The starting design was a 120-residue nanobody (VHH) that sat against a largely helical face of its target, a VOC family protein from Pseudomonadota. All structures and binding outcomes described here were computed, and none was measured.

Target sequence: MILYTTLGSSDLARSKTFYDAVLTPLGATIVHDDDHAIGYRAGAGPSAGLMLMTPHNGAPASHGNGVMVALAADSPDQVDDIYDAAMATELATCEGEPGERDCVPGLYAAYFRDPDGNKLGALYFGPGPA

Starting design: EVQVVESGGGLVQPGGSLRLSCAASGFSLANRRIMVGWYRQAPGNQHERVAIIVNDIVIIYPDSVKGRFTISRDNAKNTGYLQMNSLKSEDTAVYYCAAISRRRDIPSYWGQGTQVTVSS

In silico complex, binder last:
Amino acid sequence: MILYTTLGSSDLARSKTFYDAVLTPLGATIVHDDDHAIGYRAGAGPSAGLMLMTPHNGAPASHGNGVMVALAADSPDQVDDIYDAAMATELATCEGEPGERDCVPGLYAAYFRDPDGNKLGALYFGPGPA
Amino acid sequence: EVQVVESGGGLVQPGGSLRLSCAASGFSLANRRIMVGWYRQAPGNQHERVAIIVNDIVIIYPDSVKGRFTISRDNAKNTGYLQMNSLKSEDTAVYYCAAISRRRDIPSYWGQGTQVTVSS
Repeated sequence: MILYTTLGSSDLARSKTFYDAVLTPLGATIVHDDDHAIGYRAGAGPSAGLMLMTPHNGAPASHGNGVMVALAADSPDQVDDIYDAAMATELATCEGEPGERDCVPGLYAAYFRDPDGNKLGALYFGPGPA
Repeated sequence: EVQVVESGGGLVQPGGSLRLSCAASGFSLANRRIMVGWYRQAPGNQHERVAIIVNDIVIIYPDSVKGRFTISRDNAKNTGYLQMNSLKSEDTAVYYCAAISRRRDIPSYWGQGTQVTVSS
């Protein structure tokens, strides 16, 4: 369904510092790295990826209100690891500490923003129908 | 009693190496909610973090020390480490170990500091 998602970056080196830390617990690797973009992919094959790109128009990057990229975690511990890595970069803004979410049974999640203000979540859905 | 104690500081020539230790007592560094960090403060400057390790998976260094410093921990010995190689005069500072939680229900523990002086 989705091949990849692009997020805007005003400073790719800064974004690389952040996403290297955040995506390491997910086993992600860099599959594209040039002056304009850094692309990450977890696992083998052409599954959905995350691209950090400088805006084509040359203006500073911005983020959309209501946009969020949800990172799929395999456990509550992995959600914790992703969140703690994000905060340890000192480049993130907390939008919600790791914890269970009452709105969805079995959901364990954390929310944060990257250095350009793009919102991310790390989400784990526990056993059962989710 | 709950504490962390640094050791291994000293005087070293430029290009030399030191290994700092951070011995924890009264709590476990193996707790998954604990991060180990090393900070330094030179006279007239603010504290600077020089390394942090998150659950042995994610390790972060600032550019000023990347490639020269290596953080680690040995959970069996309840001890954190900072290996400092290729030391420069600008690395002269008091170095502090910290066991840090980003979740408010786990206390943070900070050492008293150990002096590292890099001088020819």

Numbering is sequential along each chain. Binder Arg32 (CDR1) formed salt bridges with target Asp77 and Asp81, Arg103 (CDR3) with target Asp80, and framework Arg49 with target Glu90. In CDR2, Asn55 hydrogen-bonded to target Asp81, while Ile52, Ile57, Val58 and Ile60 covered a mostly nonpolar target patch of Ala21, Pro25, Ala85, Ala88 and Thr89. Binder Arg102 (CDR3) rested on target Met87.

## Candidate 1

In p.Ile52Phe + p.Arg103Lys, the original isoleucine had touched target Ala88 and the arginine had paired with target Asp80. The predicted effect on binding, judged against the starting design, was a large reduction.

No reliable pose emerged. A phenyl ring may have crowded the patch, or lysine may have paired less well than arginine. The starting design remained the current lead.

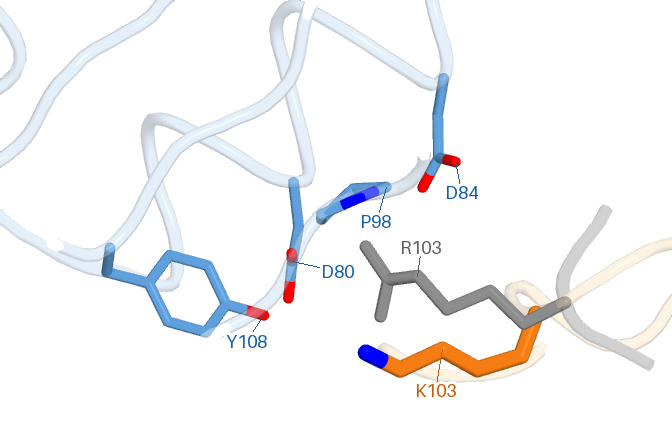
Binder p.Arg103Lys near target Asp80, Asp84 and Pro98, with the old side chain gray, the new one orange and target residues blue. Throughout, dashed lines are the polar contacts of just the one model drawn; a bond that most other predictions lack is treated as absent in the text.

## Candidate 2

The mutations p.Met35His + p.Ile60Leu replaced a CDR1 methionine that grazed target Asp84 and Ala88 and an isoleucine lying on target Ala88 and Thr89. Affinity was estimated to be far higher, and this candidate became the current lead.

His35 packed against target Asp84 and hydrogen-bonded to it, Leu60 kept the isoleucine's contacts, and binder Arg33 gained a salt bridge to target Asp80. A hydrogen-bond donor plausibly suited the carboxylate better than methionine, though neither mutation was tested alone.

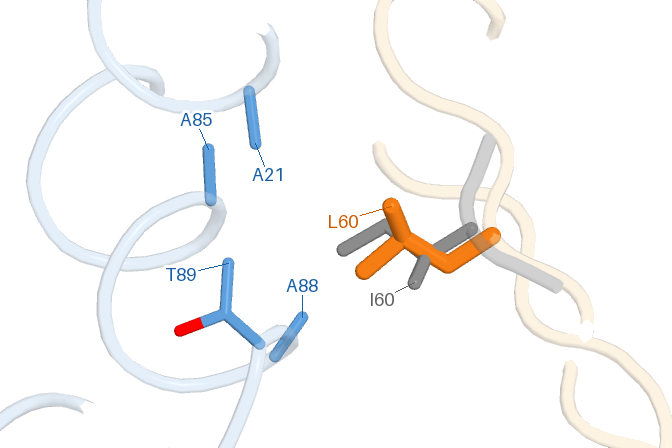
Binder p.Ile60Leu with target Ala21, Ala85, Ala88 and Thr89.

## Candidate 3

Before p.His35Tyr + p.Arg103Val, the histidine had bonded to target Asp84, and the arginine had bridged target Asp80 and Asp84 and touched Pro98. The variant showed poorer predicted binding than the current lead and was dropped.

Tyr35 preserved the hydrogen bond, but Val103 made no lasting contact, which suggested that the lost arginine salt bridges were the main cost.

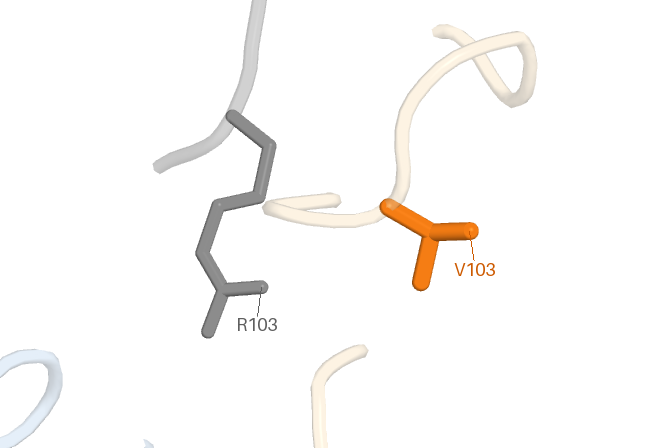
Binder p.Arg103Val, with the old binder laid onto the new pose and no target residue close enough to draw.

## Candidate 4

The pair p.Asn55Arg + p.Leu60Tyr altered the asparagine bonded to target Asp81 and the leucine on target Ala88 and Thr89. Relative to the current lead, it greatly weakened the modelled association and was set aside.

The binder could not be placed with confidence. Either larger side chain may have been too bulky where CDR2 met the helices.

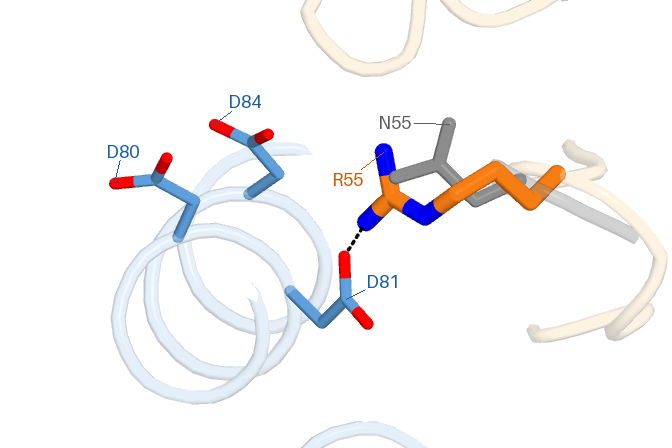
Binder p.Asn55Arg with target Asp80, Asp81 and Asp84.

## Candidate 5

In p.Arg33Lys + p.Arg102Val, the first arginine had paired with target Asp80 and hydrogen-bonded to target Tyr108, while the second lay on target Met87. In the predictions, these mutations seemed to favor complex formation over the current lead, and both were carried forward.

Lys33 only brushed target Asp80 and Asp84, but Val102 packed against target Tyr83, Asp84 and Met87. Binder Arg103 added contacts with target Tyr83 and Glu97, although Ile52 left target Ala88. A nonpolar residue at 102 may have fitted the helix better, but its contribution was not isolated.

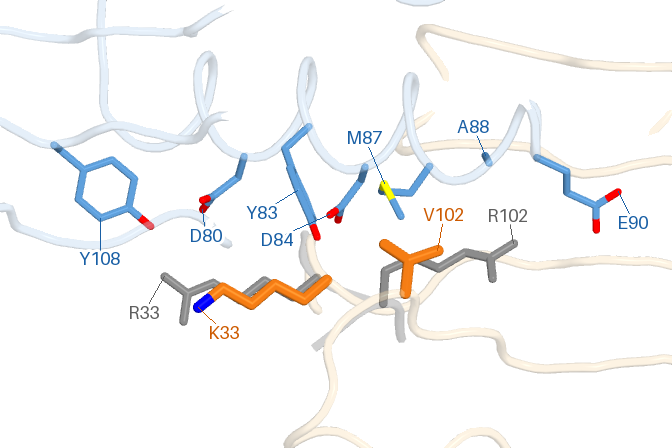
Binder p.Arg33Lys + p.Arg102Val with target Asp80, Tyr83, Asp84, Met87 and Tyr108.

## Candidate 6

The mutations p.Leu60Ser + p.Arg103Glu replaced the leucine covering target Ala88 and Thr89 and the arginine bridging target Asp80 and Asp84. Computationally, this was likely a major setback, and the current lead stood.

No dependable pose was found. Glutamate would be expected to repel the aspartates, and serine would bury little of the nonpolar patch.

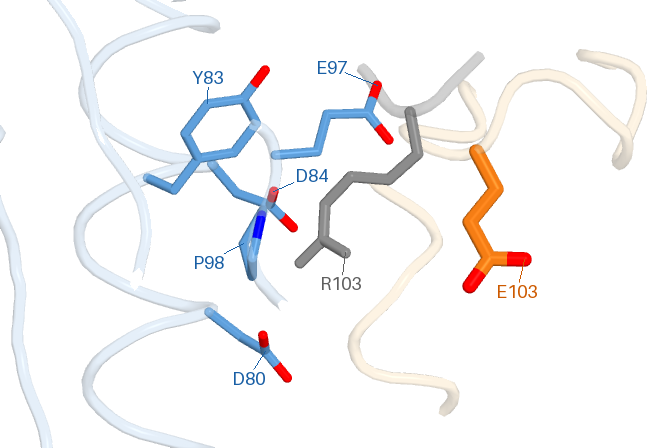
Binder p.Arg103Glu laid onto the earlier design's pose, with target Asp80, Tyr83, Asp84, Glu97 and Pro98.

## Candidate 7

The single mutation p.Arg32Trp replaced the arginine paired with target Asp77 and Asp81. Its computed effect on binding, judged against the current lead, was a large reduction, so it was not kept.

The pose became uncertain. A bulky, neutral indole cannot form salt bridges, so this acidic site probably depended on the arginine's charge and reach.

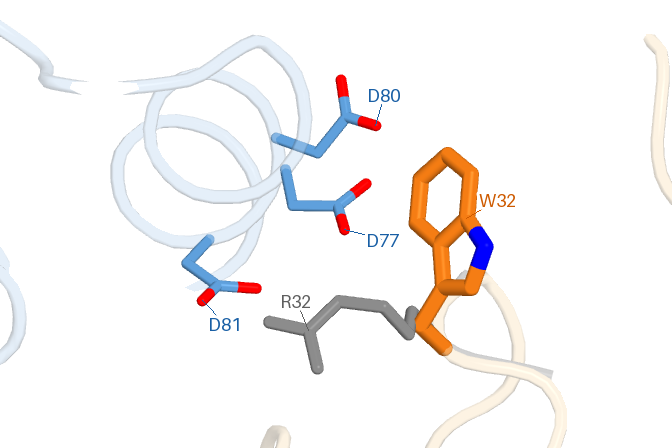
Binder p.Arg32Trp with target Asp77, Asp80 and Asp81.

## Candidate 8

Before p.Ser28Thr + p.Val102Gly, the CDR1 serine had made no consistent contact, while the valine lay against target Tyr83, Asp84 and Met87. Affinity was estimated to be lower than that of the current lead, which was retained.

Thr28 likewise stayed off the target, and Gly102 merely skimmed target Tyr83 and Glu97. Losing the valine's packing was the likely cause, despite some new contacts elsewhere.

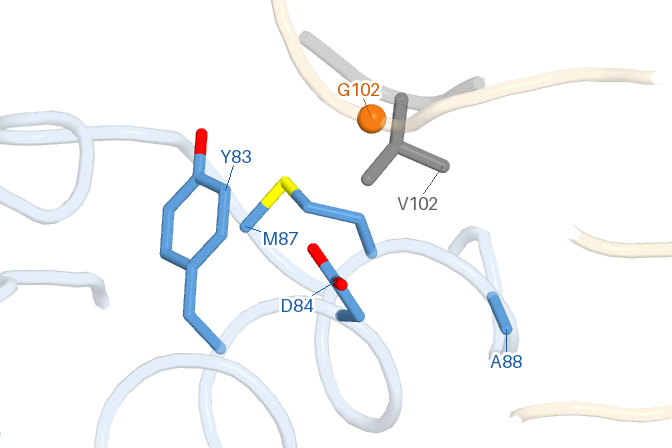
Binder p.Val102Gly with target Tyr83, Asp84, Met87 and Ala88.

## Candidate 9

The pair p.Leu60Asn + p.Val102Tyr changed the leucine on target Ala88 and Thr89 and the valine on target Tyr83, Asp84 and Met87. The variant showed essentially unchanged predicted binding and did not displace the current lead.

Tyr102 covered target Asp84, Met87 and Ala88. Asn60 only grazed target Thr17, and binder Val58 lost target Ala21, Thr24 and Pro25. A gain at one site may have offset a loss at the other.

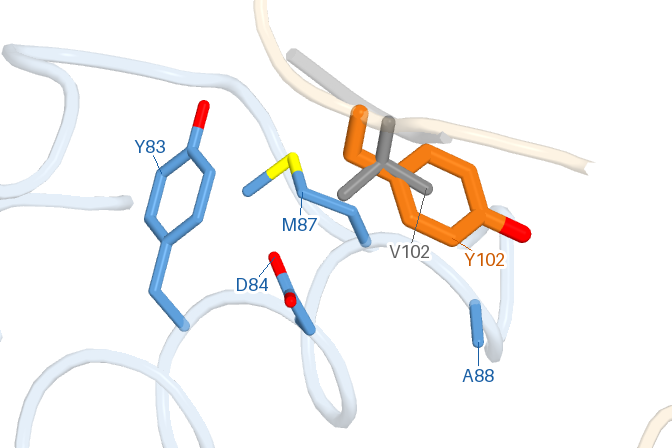
Binder p.Val102Tyr with target Tyr83, Asp84, Met87 and Ala88.

## Candidate 10

Here p.Val102Tyr alone replaced the valine touching target Tyr83, Asp84 and Met87. It strengthened the predicted association, and this candidate became the current lead.

Tyr102 again lay across target Asp84, Met87 and Ala88, while binder Arg49 and Ile52 regained packing against target Glu90 and Ala88, respectively. The broad ring probably covered the helix better than valine. The comparison also implied that p.Leu60Asn had cancelled this benefit in candidate 9.

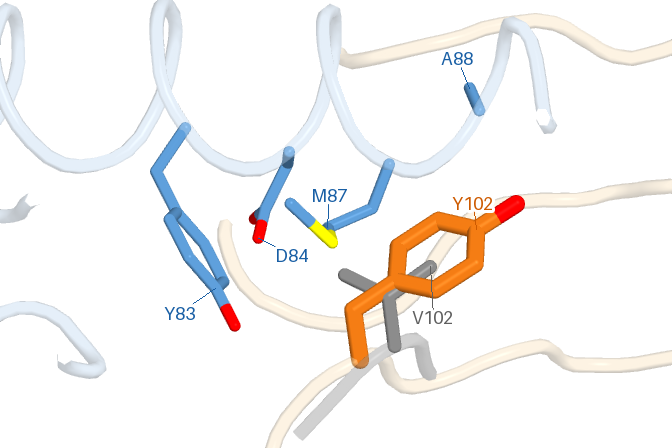
Binder p.Val102Tyr beside target Tyr83, Asp84, Met87 and Ala88.

## Candidate 11

In p.Leu60Ser + p.Tyr102Ser, serines replaced the leucine on target Ala88 and Thr89 and the tyrosine on target Asp84, Met87 and Ala88. Relative to the current lead, this seemed to strongly disfavor modelled complex formation, and neither was kept.

Ser60 scarcely reached target Thr17, Ser102 retained only target Met87, and binder His35 lost its hydrogen bond to target Asp84. Small polar side chains presumably left too much surface uncovered.

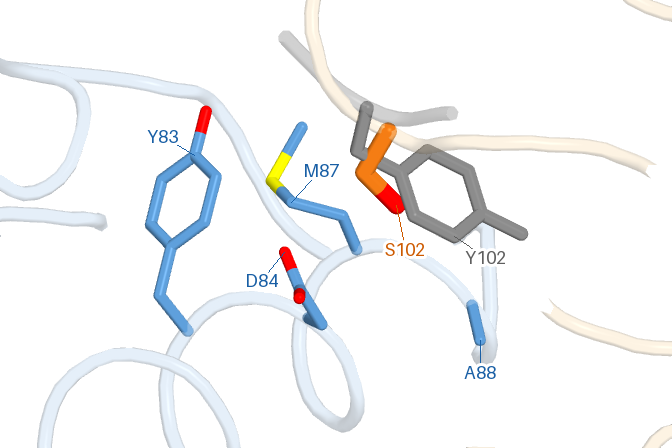
Binder p.Tyr102Ser with target Tyr83, Asp84, Met87 and Ala88.

## Candidate 12

The mutations p.Leu60Asp + p.Arg103Ser altered the leucine against target Ala88 and Thr89 and the arginine paired with target Asp80 and Asp84. By prediction this was likely a severe setback, leaving the current lead in place.

The binder shifted, with Asp60 near the like-charged target Glu90 and Ser103 making only a backbone hydrogen bond to target Asp84. Repulsion and lost contacts probably outweighed new salt bridges from binder Lys33 to target Asp77 and Asp81.

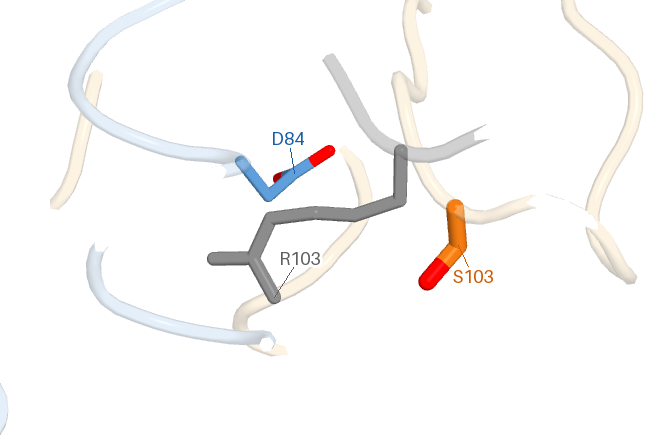
Binder p.Arg103Ser near target Asp84, with the old binder laid onto the new pose.

## Candidate 13

Before p.Tyr102Lys + p.Arg103Ser, the tyrosine had covered target Asp84, Met87 and Ala88, and the arginine had bridged target Asp80 and Asp84. The predicted effect on binding, judged against the current lead, was a large reduction, and the candidate was dropped.

Lys102 touched only target Asp84, Ser103 had no stable partner, and binder Arg104 lost its backbone hydrogen bond to target Glu97. A positive charge one position over apparently could not stand in for the ring and the arginine.

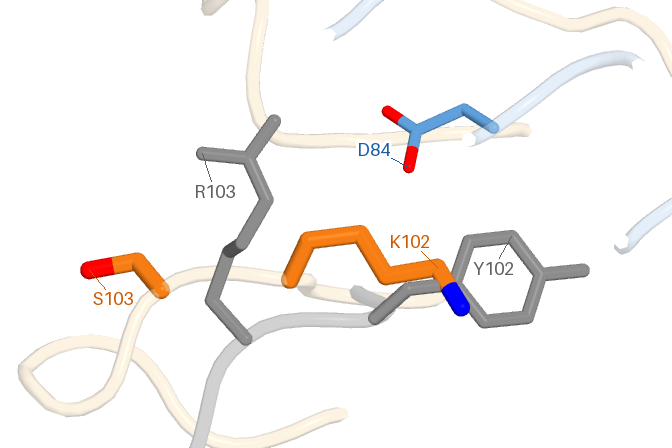
Binder p.Tyr102Lys + p.Arg103Ser near target Asp84, with the old binder laid onto the new pose.

## Candidate 14

The pair p.Arg32Tyr + p.Arg103Leu replaced one arginine bridging target Asp77 and Asp81 and another bridging target Asp80 and Asp84. Affinity was estimated to be far lower than that of the current lead, which stayed.

In a shifted pose, Tyr32 made no persistent contact, and Leu103 lay against target Asp80 and Asp84. Leucine could not balance those charges, and new salt bridges from binder Lys33 to target Asp77 and Asp81 seemed insufficient compensation.

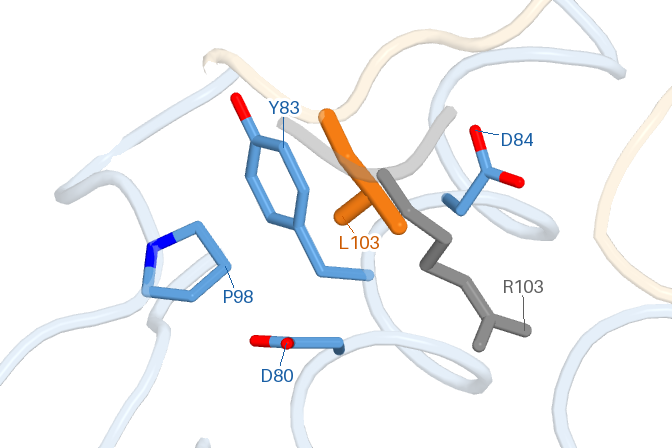
Binder p.Arg103Leu with target Asp80, Tyr83, Asp84 and Pro98, the old binder laid onto the new pose.

## Candidate 15

In p.Ile57Ser + p.Tyr102Asp, the isoleucine had rested on target Thr24 and Pro25, and the tyrosine on target Asp84, Met87 and Ala88. The variant showed poorer computed binding than the current lead and was not adopted.

Ser57 just brushed target Thr24. Asp102 still touched target Met87 but brought negative charge close to target Asp84. Both reduced packing and repulsion may have contributed.

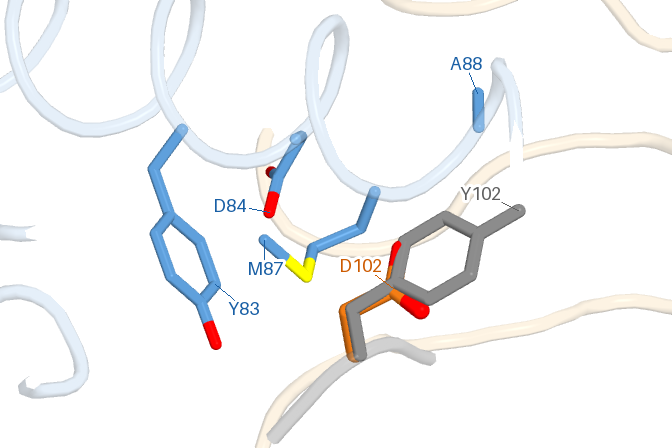
Binder p.Tyr102Asp with target Tyr83, Asp84, Met87 and Ala88.

## Final design and target preferences

Candidate 10 ranked best overall, with a confidently modelled interface and far better predicted binding than the starting design. It differed from the start by p.Arg33Lys + p.Met35His + p.Ile60Leu + p.Arg102Tyr.

Final design: EVQVVESGGGLVQPGGSLRLSCAASGFSLANRKIHVGWYRQAPGNQHERVAIIVNDIVILYPDSVKGRFTISRDNAKNTGYLQMNSLKSEDTAVYYCAAISYRRDIPSYWGQGTQVTVSS

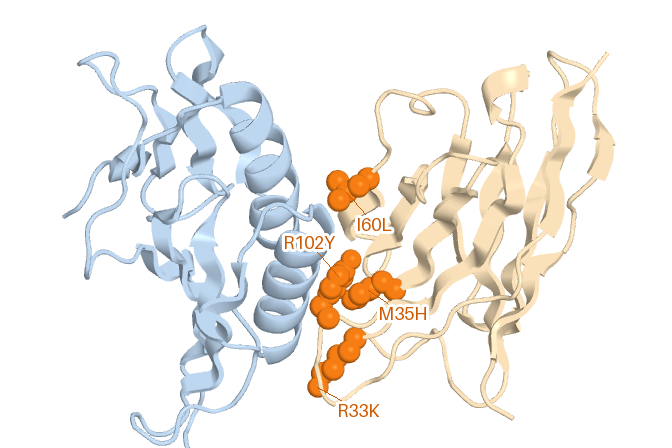
The final complex, with the target pale blue, the binder pale orange and side chains that differ from the start as orange spheres.

The predictions favored a binder that matched both an acidic stripe and the nonpolar patch beside it. Target Asp77, Asp80, Asp81 and Asp84 were best met by arginines at binder positions 32 and 103, supported by hydrogen bonds from His35 and Asn55. The surface around target Met87 and Ala88 favored an aromatic ring at binder position 102 and an aliphatic residue such as leucine at 60, with Ile52, Ile57 and Val58 extending the nonpolar cover.

The predictions disfavored replacing either arginine, placing small or charged residues at 102 or polar ones at 60, and bringing acidic side chains near the target's carboxylates. Extra bulk in CDR2 also looked risky. Because most mutations came in pairs, the best-supported choices were those that a single difference isolated: arginine at 32, leucine over asparagine at 60, and tyrosine at 102.